Antibody substitutions against a CopC domain protein

An arginine reached from a strand of the target, a CopC domain-containing protein from Halomonadaceae, toward two heavy-chain loops of an antibody Fv. Around it lay a mix of charged, polar and hydrophobic side chains. All structures and binding changes described here were computed predictions, not laboratory measurements.

Target: MVALVLALSLLSQTLWAHAHITDTHPPDGALLEQAPDTLVLQFDSPIRITQFDVSGPQGAVELSEDPTGPLAEEHTAMPAAALKAGDYQVVWRGIAEDGHTMSGDYRFTIQE

Starting Fv: VH: QVQLQESGPGLVKPSQTLSLTCSFSGFSLSDSKLGIGWIRQPSGKGLEWLAYIYADDLKFYNPSLKSRLTISKDTSKNQVSLKITSVTAADTAVYFCARTINLYFDYWGQGTLVTVSS VL: DIQMTQSTSSLSASVGDRVTITCRASQRIDNNLAWYQQKPGKAVKLLIYYASRLQSGVPSRFSGSGSGTDYTLTISSLQQEDFATYFCQQYFSLPTTFGQGTKLEIK

Structure prediction before any mutation:
């Protein structure tokens, strides 16, 4: 009974997964001594990022380089100004190559 | 300020090709995350999605009609076109175009009625 | 394909009532659901996206909730201008599909 449920769960996972996020920069949950110069999403297959929002201790973070638009495996954003110490969250959404929608988030902290 | 408007023939005979144009203003298809979709609604019935086209020419078609559909864009005119070949009475509907970023439709045209009648 | 079911095709209510419209997906759609308002002679209007996010310019009496397969549009205090047909849409996977609609009639 349990083995059958696990096998069905694995089949469901393969039917729904077309692109997976494989890495972020900074890594999710990172505690950093220095502000990162770039924010990166890495995927195992092409995705178009359609939303990329960064929030920090002073609210929304303005970007000088917007990762949205291109169909690619790697997406890079650049903050318009150096990030100050505090807690940050990145929220993203995208469209996989087959038209499947995807979303996620990651967080990091810059220490004083 | 975002506006979309459909135009079409009003009346089409069976077996002909239906051609529709979506003209839009207040934005351009210069950002590859922006797209236009086509949706139709037969009288007294629900909505049926037909196709998407994005600024970078990525296209998606409803599989149930895929062999009959062709979507295209003319970015210099801010227009998107949809063609449906070999129409029948089942293609009688109000046809809408709408803007999308994330596959839902944030702005719609008012729709244009197309009647397929012998 | 994912089917979207709106079990109520027509609903009558009075101004000031709290109205709830439901939408069920044939499988999980992970909050990839939008709600639309359609009035005769008017462009279709987006109300709610990502199941619960209110579109800019939509009155705060509209709200969305739900998860998994079951989703709800709520109008907290019905106004005369809310007479319309309401549709849900799943955009989790293609083909994107719509519910059949619920016509809200104001007495």
């Amino acid at each position: 009974m349990v083995a059958l449920v696990l096998a069905l769960s694995l089949l469901s996972q393969t039917l729904w997964a077309h692109a997976h996020i494989t890495d972020t920069h900074p890594p999710d949950g990172a505690l950093l001594e220095q502000a990162p110069d770039t924010l990166v999403l890495q995927f195992d297959s092409p995705i178009r990022i359609t939303q990329f929002d960064v929030s920090g201790p002073q609210g929304a973070v303005e970007l000088s380089e917007d990762p949205t638009g291109p169909l690619a495996e790697e997406h890079t954003a650049m903050p318009a100004a150096a990030l100050k110490a505090g807690d940050y969250q990145v929220v993203w959404r995208g469209i996989a190559e087959d038209g499947h929608t995807m979303s996620g988030d990651y967080r990091f902290t810059i220490q004083e | 300020q975002v506006q979309l408007q459909e135009s079409g023939p009003g009346l089409v005979k069976p077996s002909q090709t239906l051609s529709l144009t979506c003209s839009f203003s207040g934005f351009s298809l210069s950002d590859s995350k922006l797209g236009i979709g086509w949706i139709r609604q037969p009288s007294g019935k629900g909505l049926e999605w037909l196709a998407y086209i994005y600024a970078d020419d990525l296209k998606f078609y409803n599989p149930s009609l895929k062999s009959r559909l062709t979507i295209s864009k003319d970015t210099s005119k801010n227009q998107v076109s949809l063609k449906i070949t070999s129409v029948t009475a089942a293609d009688t509907a109000v046809y809408f175009c709408a803007r999308t970023i994330n596959l839902y439709f944030d702005y719609w045209g008012q729709g244009t009625l197309v009647t397929v009648s012998s | 394909d994912i089917q979207m079911t709106q079990s109520t095709s027509s609903l009558s209510a009075s101004v000031g009532d709290r109205v709830t419209i439901t939408c069920r997906a044939s499988q999980r759609i992970d909050n990839n659901l939008a709600w639309y308002q359609q009035k005769p002679g008017k462009a279709v209007k987006l109300l709610i996206y990502y199941a619960s996010r209110l579109q800019s310019g939509v009155p705060s009496r509209f709200s969305g909730s739900g998860s998994g397969t079951d989703y709800t549009l709520t109008i907290s205090s019905l106004q005369q201008e809310d007479f319309a047909t309401y549709f849900c849409q799943q955009y989790f996977s293609l083909p994107t599909t719509f519910g059949q609609g619920t016509k809200l009639e104001i007495k």

Antibody residues carry H: or L: for the heavy or light chain, and target residues have no prefix. Numbering is sequential along each chain.

That arginine, R48, formed a salt bridge with H:D56 and a hydrogen bond with the backbone of H:S32. H:Y54 and H:L103 rested against I95, while the backbone of the third light-chain loop bonded to T101. Each candidate was built from, and compared with, the working design, the best one so far.

The first candidate was H:L58Q + L:R53N. The leucine had only grazed R48, and the light-chain arginine had no lasting target contact. The pair came out ahead in the prediction and became the working design. H:Q58 hydrogen-bonded to R48 and lay against both it and L71, while L:N53 found no partner. The glutamine's polar tip was the likelier cause, although neither substitution was tested alone.

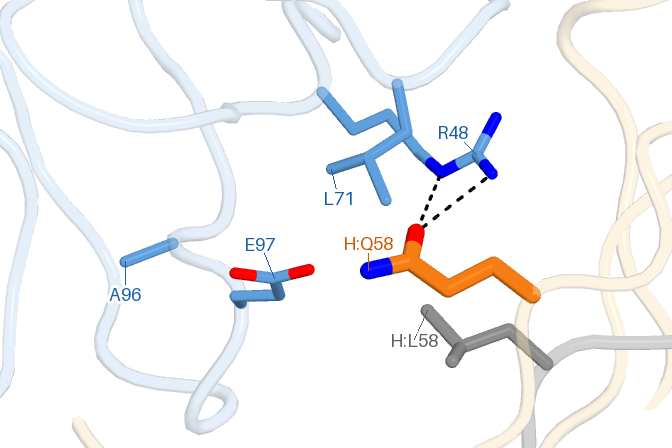
H:L58Q near R48 and L71, with the old side chain gray, the new one orange and target residues blue. Each close-up shows one of several predicted models, with close polar atoms joined by dashes; only those that persist from model to model count as bonds in the text.

H:F60M replaced a ring that covered I95 and G99. Predicted binding was essentially unchanged, and phenylalanine stayed. Methionine only brushed those residues, suggesting that close packing here was dispensable.

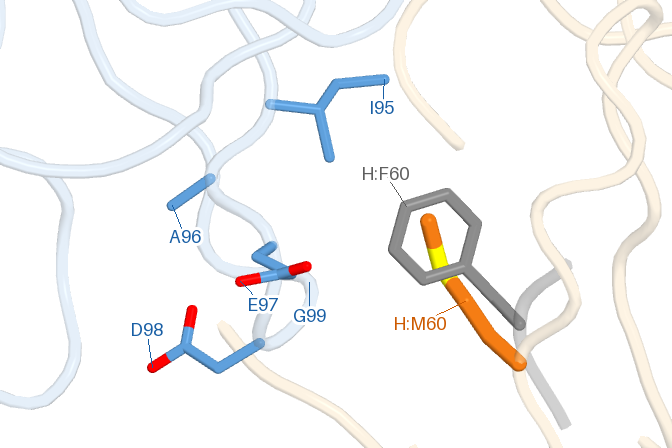
H:F60M beside I95 and G99.

Next, H:L103W enlarged a leucine in the third heavy-chain loop that sat against I95. It was predicted to destabilize the complex severely. No reliable binding arrangement emerged, perhaps because the indole needed more room than this spot offered.

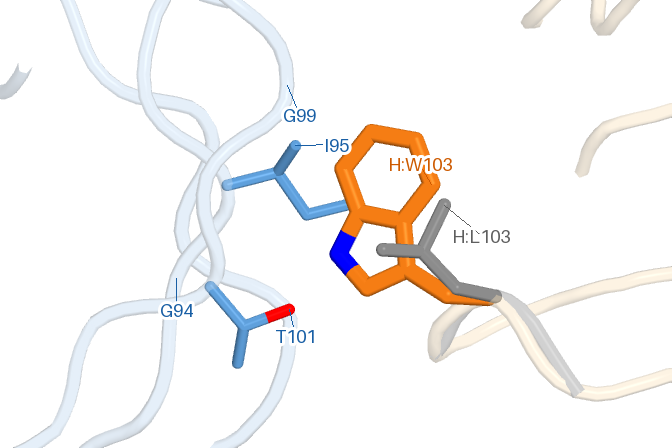
H:L103W laid onto the earlier pose, near I95 and T101.

H:N102Y altered the neighboring asparagine, which touched and hydrogen-bonded to T50. This candidate came out behind in the prediction. Its placement was uncertain, so crowding by the ring was only a possible explanation.

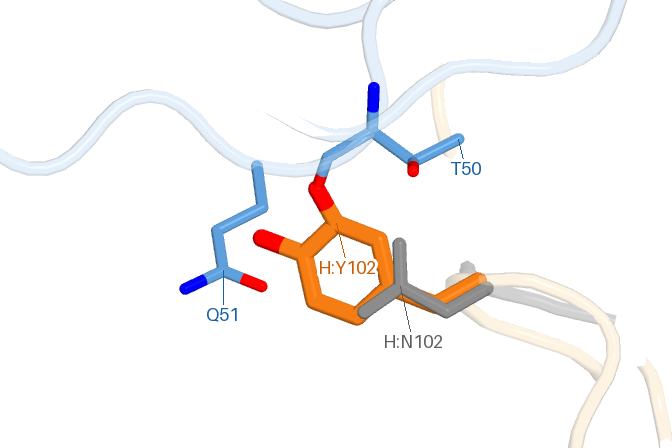
H:N102Y with T50 and Q51.

H:F60L + L:F92N removed two rings, the first lying on I95 and G99, the second on target H100. The prediction was about level, and neither substitution was kept. H:L60 merely skimmed E97, but L:N92 preserved the backbone hydrogen bonds to T101, which apparently did not require an aromatic side chain.

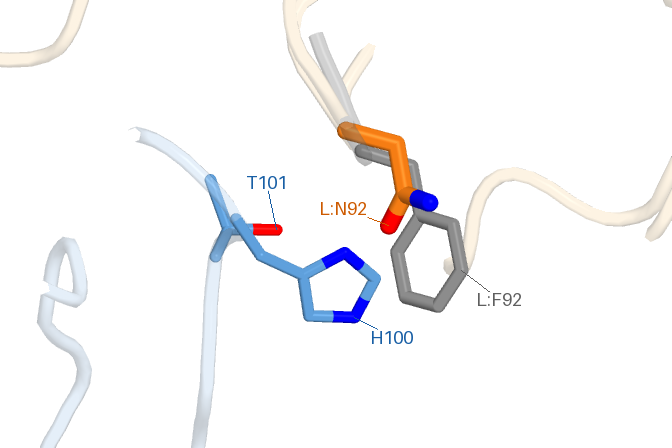
L:F92N next to target H100 and T101.

In the first light-chain loop, L:N32V replaced an asparagine that hydrogen-bonded to R93. It was predicted to stabilize the complex and was carried forward. Valine pressed against R93, plausibly exploiting the nonpolar stretch of the arginine's side chain. Contacts also changed elsewhere, with L:Y50 releasing Q51 and R93 and H:K33 gaining a bond to the T68 backbone, so the benefit may not have been purely local.

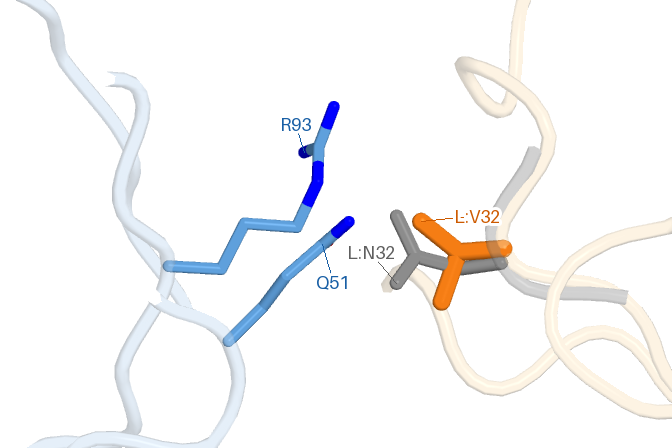
L:N32V near Q51 and R93, with the old binder laid onto the new pose.

L:L94E put a charge where leucine had leaned on I95. It was expected to hurt badly, and the complex could not be modelled with confidence. A carboxylate beside a hydrophobic side chain would probably lose water without gaining a partner.

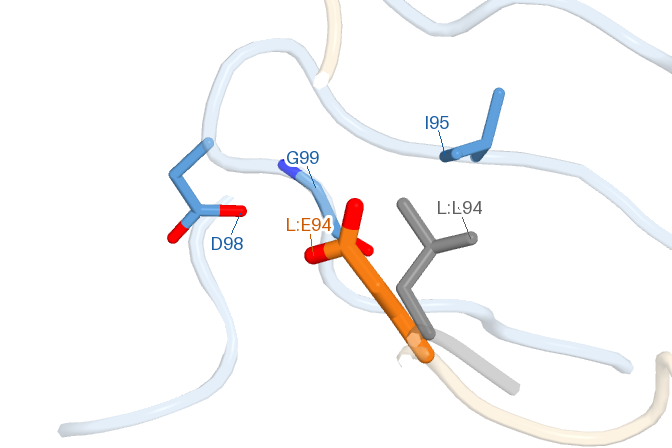
L:L94E among I95, D98 and G99.

H:N102Y was then tried in the updated working design, where the asparagine bonded to the backbone of T50. It fell far behind in the prediction, again without a trustworthy pose. Losses in two backgrounds suggested that tyrosine fitted this position poorly.

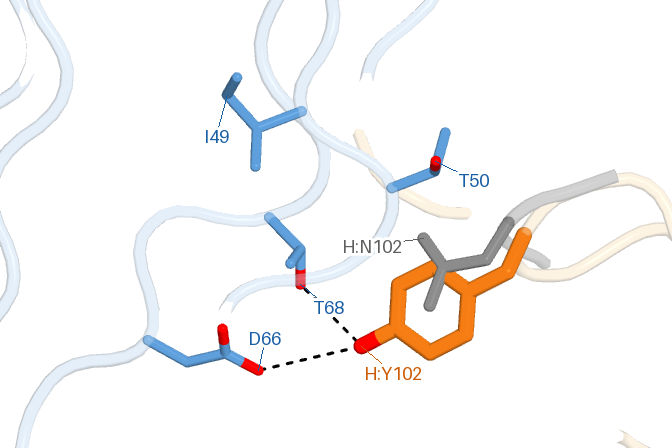
H:N102Y with T50, D66 and T68.

H:Q58W + H:F60L + L:L94T changed the glutamine bonded to R48 and two residues touching I95. Together they were predicted to destabilize the complex. Tryptophan spread across R48, L71, I95 and E97, leucine met D98 and G99, and threonine bonded to the backbone of those two. However, the antibody shifted and H:Y54 left R48, so the new contacts may have cost more than they returned.

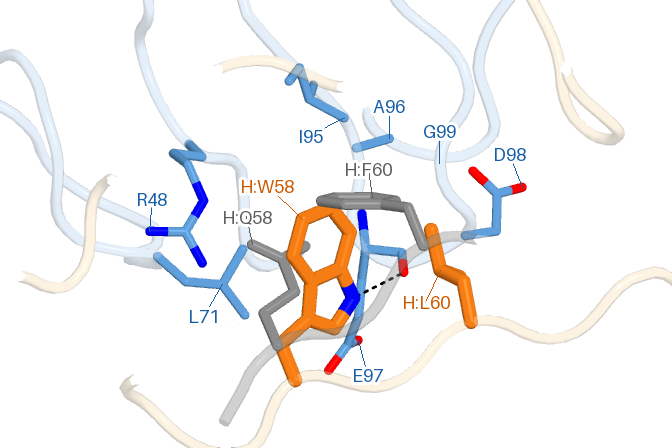
H:Q58W + H:F60L near R48, L71, I95, E97 and G99.

H:L103A + L:V32T shortened a leucine, by now resting on T50, and made the residue against R93 more polar. The combination was expected to hurt. The pose moved, leaving alanine in faint contact with I95 and T101, and threonine with T101. Lost hydrophobic packing was a plausible cause, at either position or both.

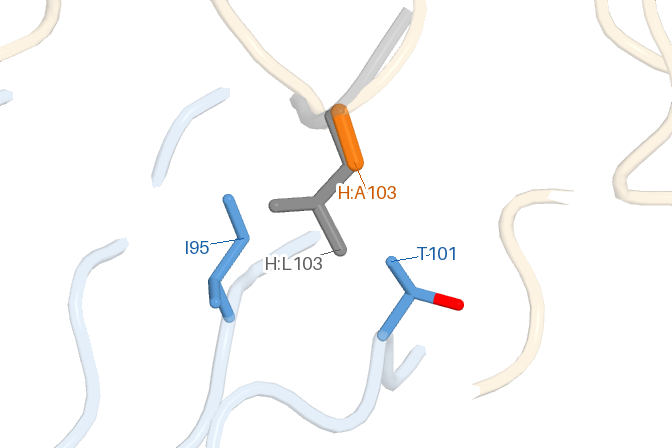
H:L103A near I95 and T101, with the old binder laid onto the new pose.

H:K33H + L:V32W replaced that same valine along with a lysine that held D66 by a salt bridge and T68 by hydrogen bonds. A large destabilization was predicted. No dependable structure was available to distinguish the loss of the lysine's reach and charge from the added bulk of tryptophan.

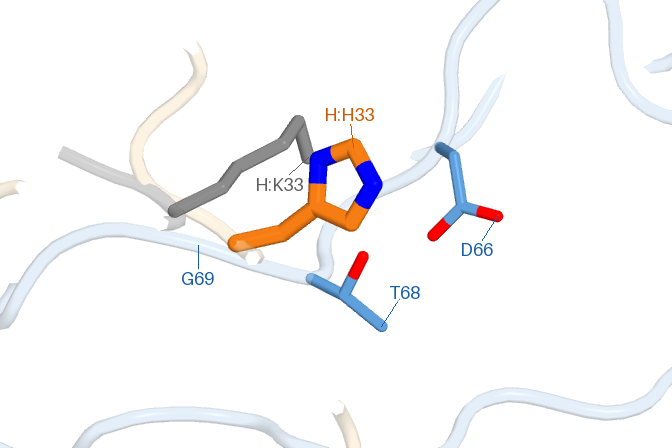
H:K33H beside D66, T68 and G69.

H:S32H enlarged a serine that touched P70 and bonded to R48 through its backbone. The candidate came out behind in the prediction. Histidine retained both interactions, and although H:K33 lost a bond to the T68 backbone, the contacts gave no clear explanation.

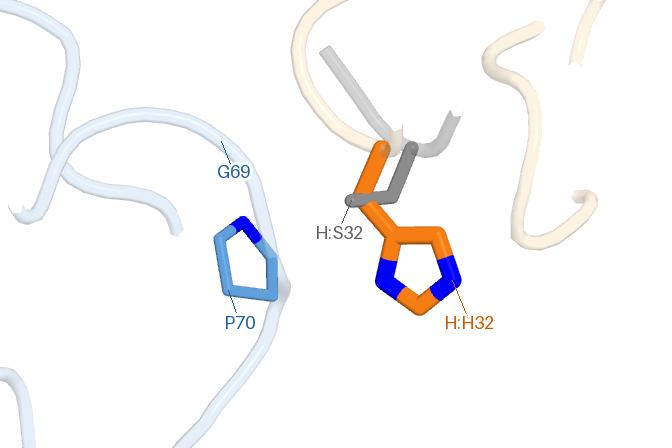
H:S32H near G69 and P70.

L:V32D exchanged the valine lying against R93 for an acid. It was predicted to destabilize the complex. Aspartate did form a salt bridge with R93 and a hydrogen bond with T101, but H:K33 lost its bridge to D66. The new charge pair probably failed to repay that loss and the cost of shedding water.

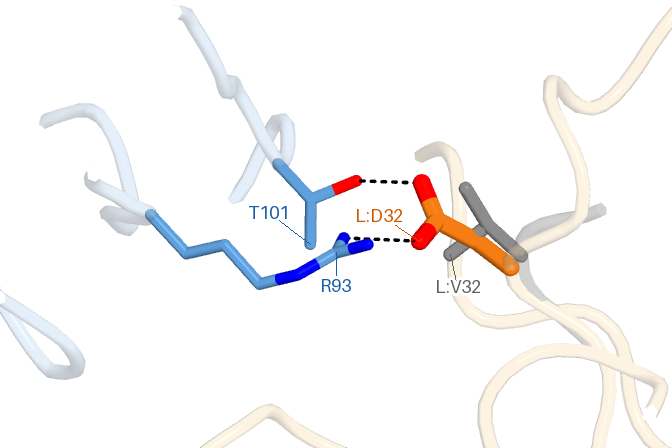
L:V32D with R93 and T101, the old binder laid onto the new pose.

H:T100D + L:T96A changed a threonine in the third loop of each chain, neither in sustained contact with the target. The pair was expected to hurt. Their replacements made no steady contact either, so any effect was presumably indirect, perhaps through loop shape.

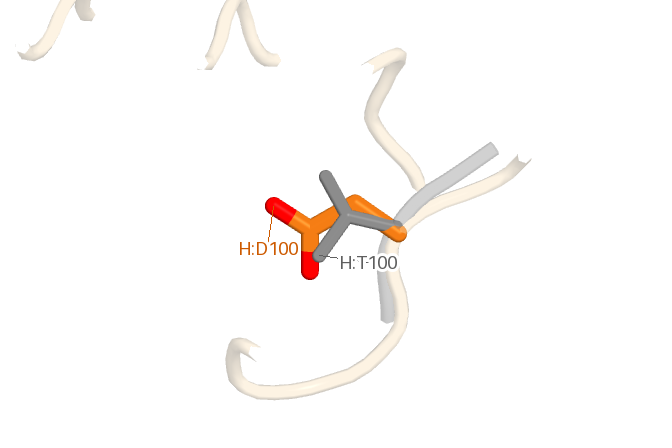
H:T100D, with no target residue close enough to draw.

H:N102L made the residue bonded to the T50 backbone nonpolar. It left predicted binding about where it had been and was not adopted. Leucine settled against R48 and T50, and that packing may have offset the missing hydrogen bond.

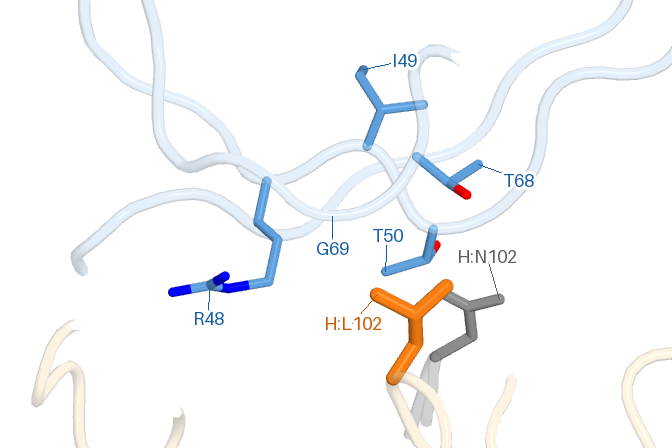
H:N102L near R48, T50 and T68.

H:N102D + L:V32L altered the partners of T50 and R93 together. The prediction was roughly a tie, so the working design stood. Aspartate hydrogen-bonded to T50 and formed a salt bridge with R93, while leucine maintained the packing on R93. H:K33 lost its bonds to T68, possibly cancelling the gain.

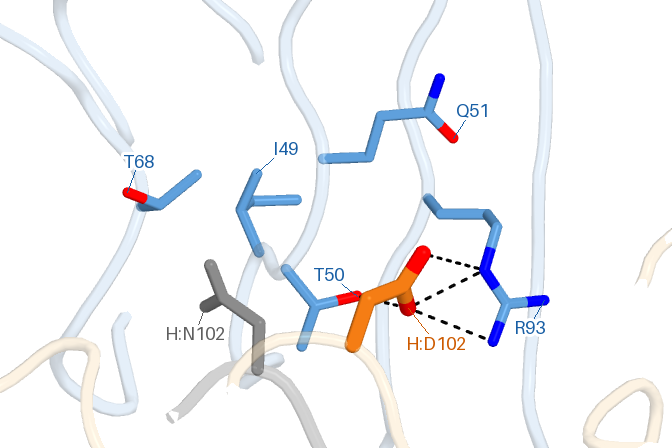
H:N102D with T50, T68 and R93.

H:N102D + L:N53R + L:F92Y replaced the asparagine at T50, an asparagine with no steady partner, and a phenylalanine that touched R93 and bonded to T101 through its backbone. This candidate came out ahead in the prediction and became the working design. H:D102 again engaged T50 and R93, the restored L:R53 formed a salt bridge with target D53, and L:Y92 kept the backbone bond. Two added charge pairs may have outweighed the lost bonds from H:K33 to T68, but no single substitution could be credited.

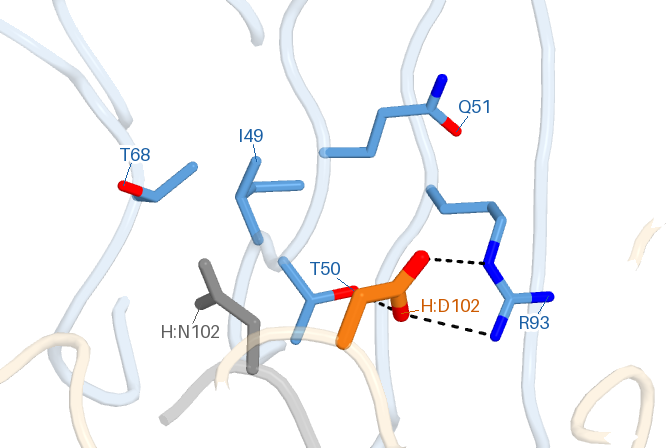
H:N102D beside T50, Q51 and R93.

That design was the best overall, far ahead of the start in the prediction and with a confidently modelled interface. Because L:R53 had returned, its net substitutions were H:L58Q + H:N102D + L:N32V + L:F92Y.

Final Fv: VH: QVQLQESGPGLVKPSQTLSLTCSFSGFSLSDSKLGIGWIRQPSGKGLEWLAYIYADDQKFYNPSLKSRLTISKDTSKNQVSLKITSVTAADTAVYFCARTIDLYFDYWGQGTLVTVSS VL: DIQMTQSTSSLSASVGDRVTITCRASQRIDNVLAWYQQKPGKAVKLLIYYASRLQSGVPSRFSGSGSGTDYTLTISSLQQEDFATYFCQQYYSLPTTFGQGTKLEIK

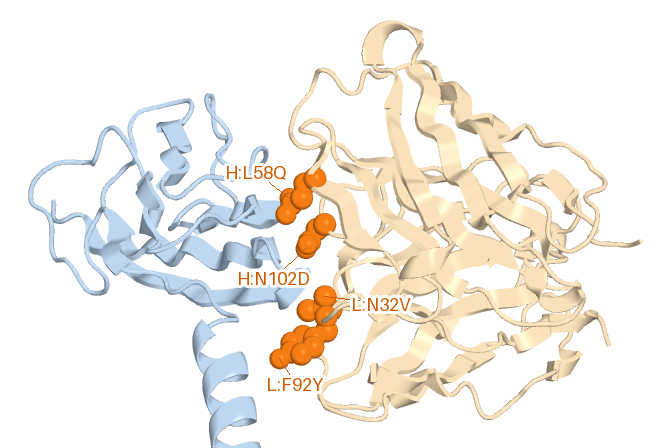
The final complex, with the target pale blue, the antibody pale orange and side chains differing from the start as orange spheres.

The predictions favored a binder that surrounded both target arginines. R48 suited an acid at H:56 and a hydrogen-bonding amide at H:58. R93 suited a compact nonpolar side chain at L:32. An acid at H:102, reaching T50 and R93, was favored in a combination that also placed arginine at L:53 opposite D53. Hydrophobic residues at H:54, H:60, H:103 and L:94 covered I95 and G99, with some latitude at H:60, while L:92 held T101 through its backbone and tolerated different side chains.

The predictions argued against large rings at H:102 and H:103, histidine at H:32, and acids at L:32 and L:94. They also counselled care with the threonines at H:100 and L:96, despite their lack of steady target contact. An added salt bridge or a broader footprint was not enough by itself, and had to be weighed against what the rest of the interface gave up.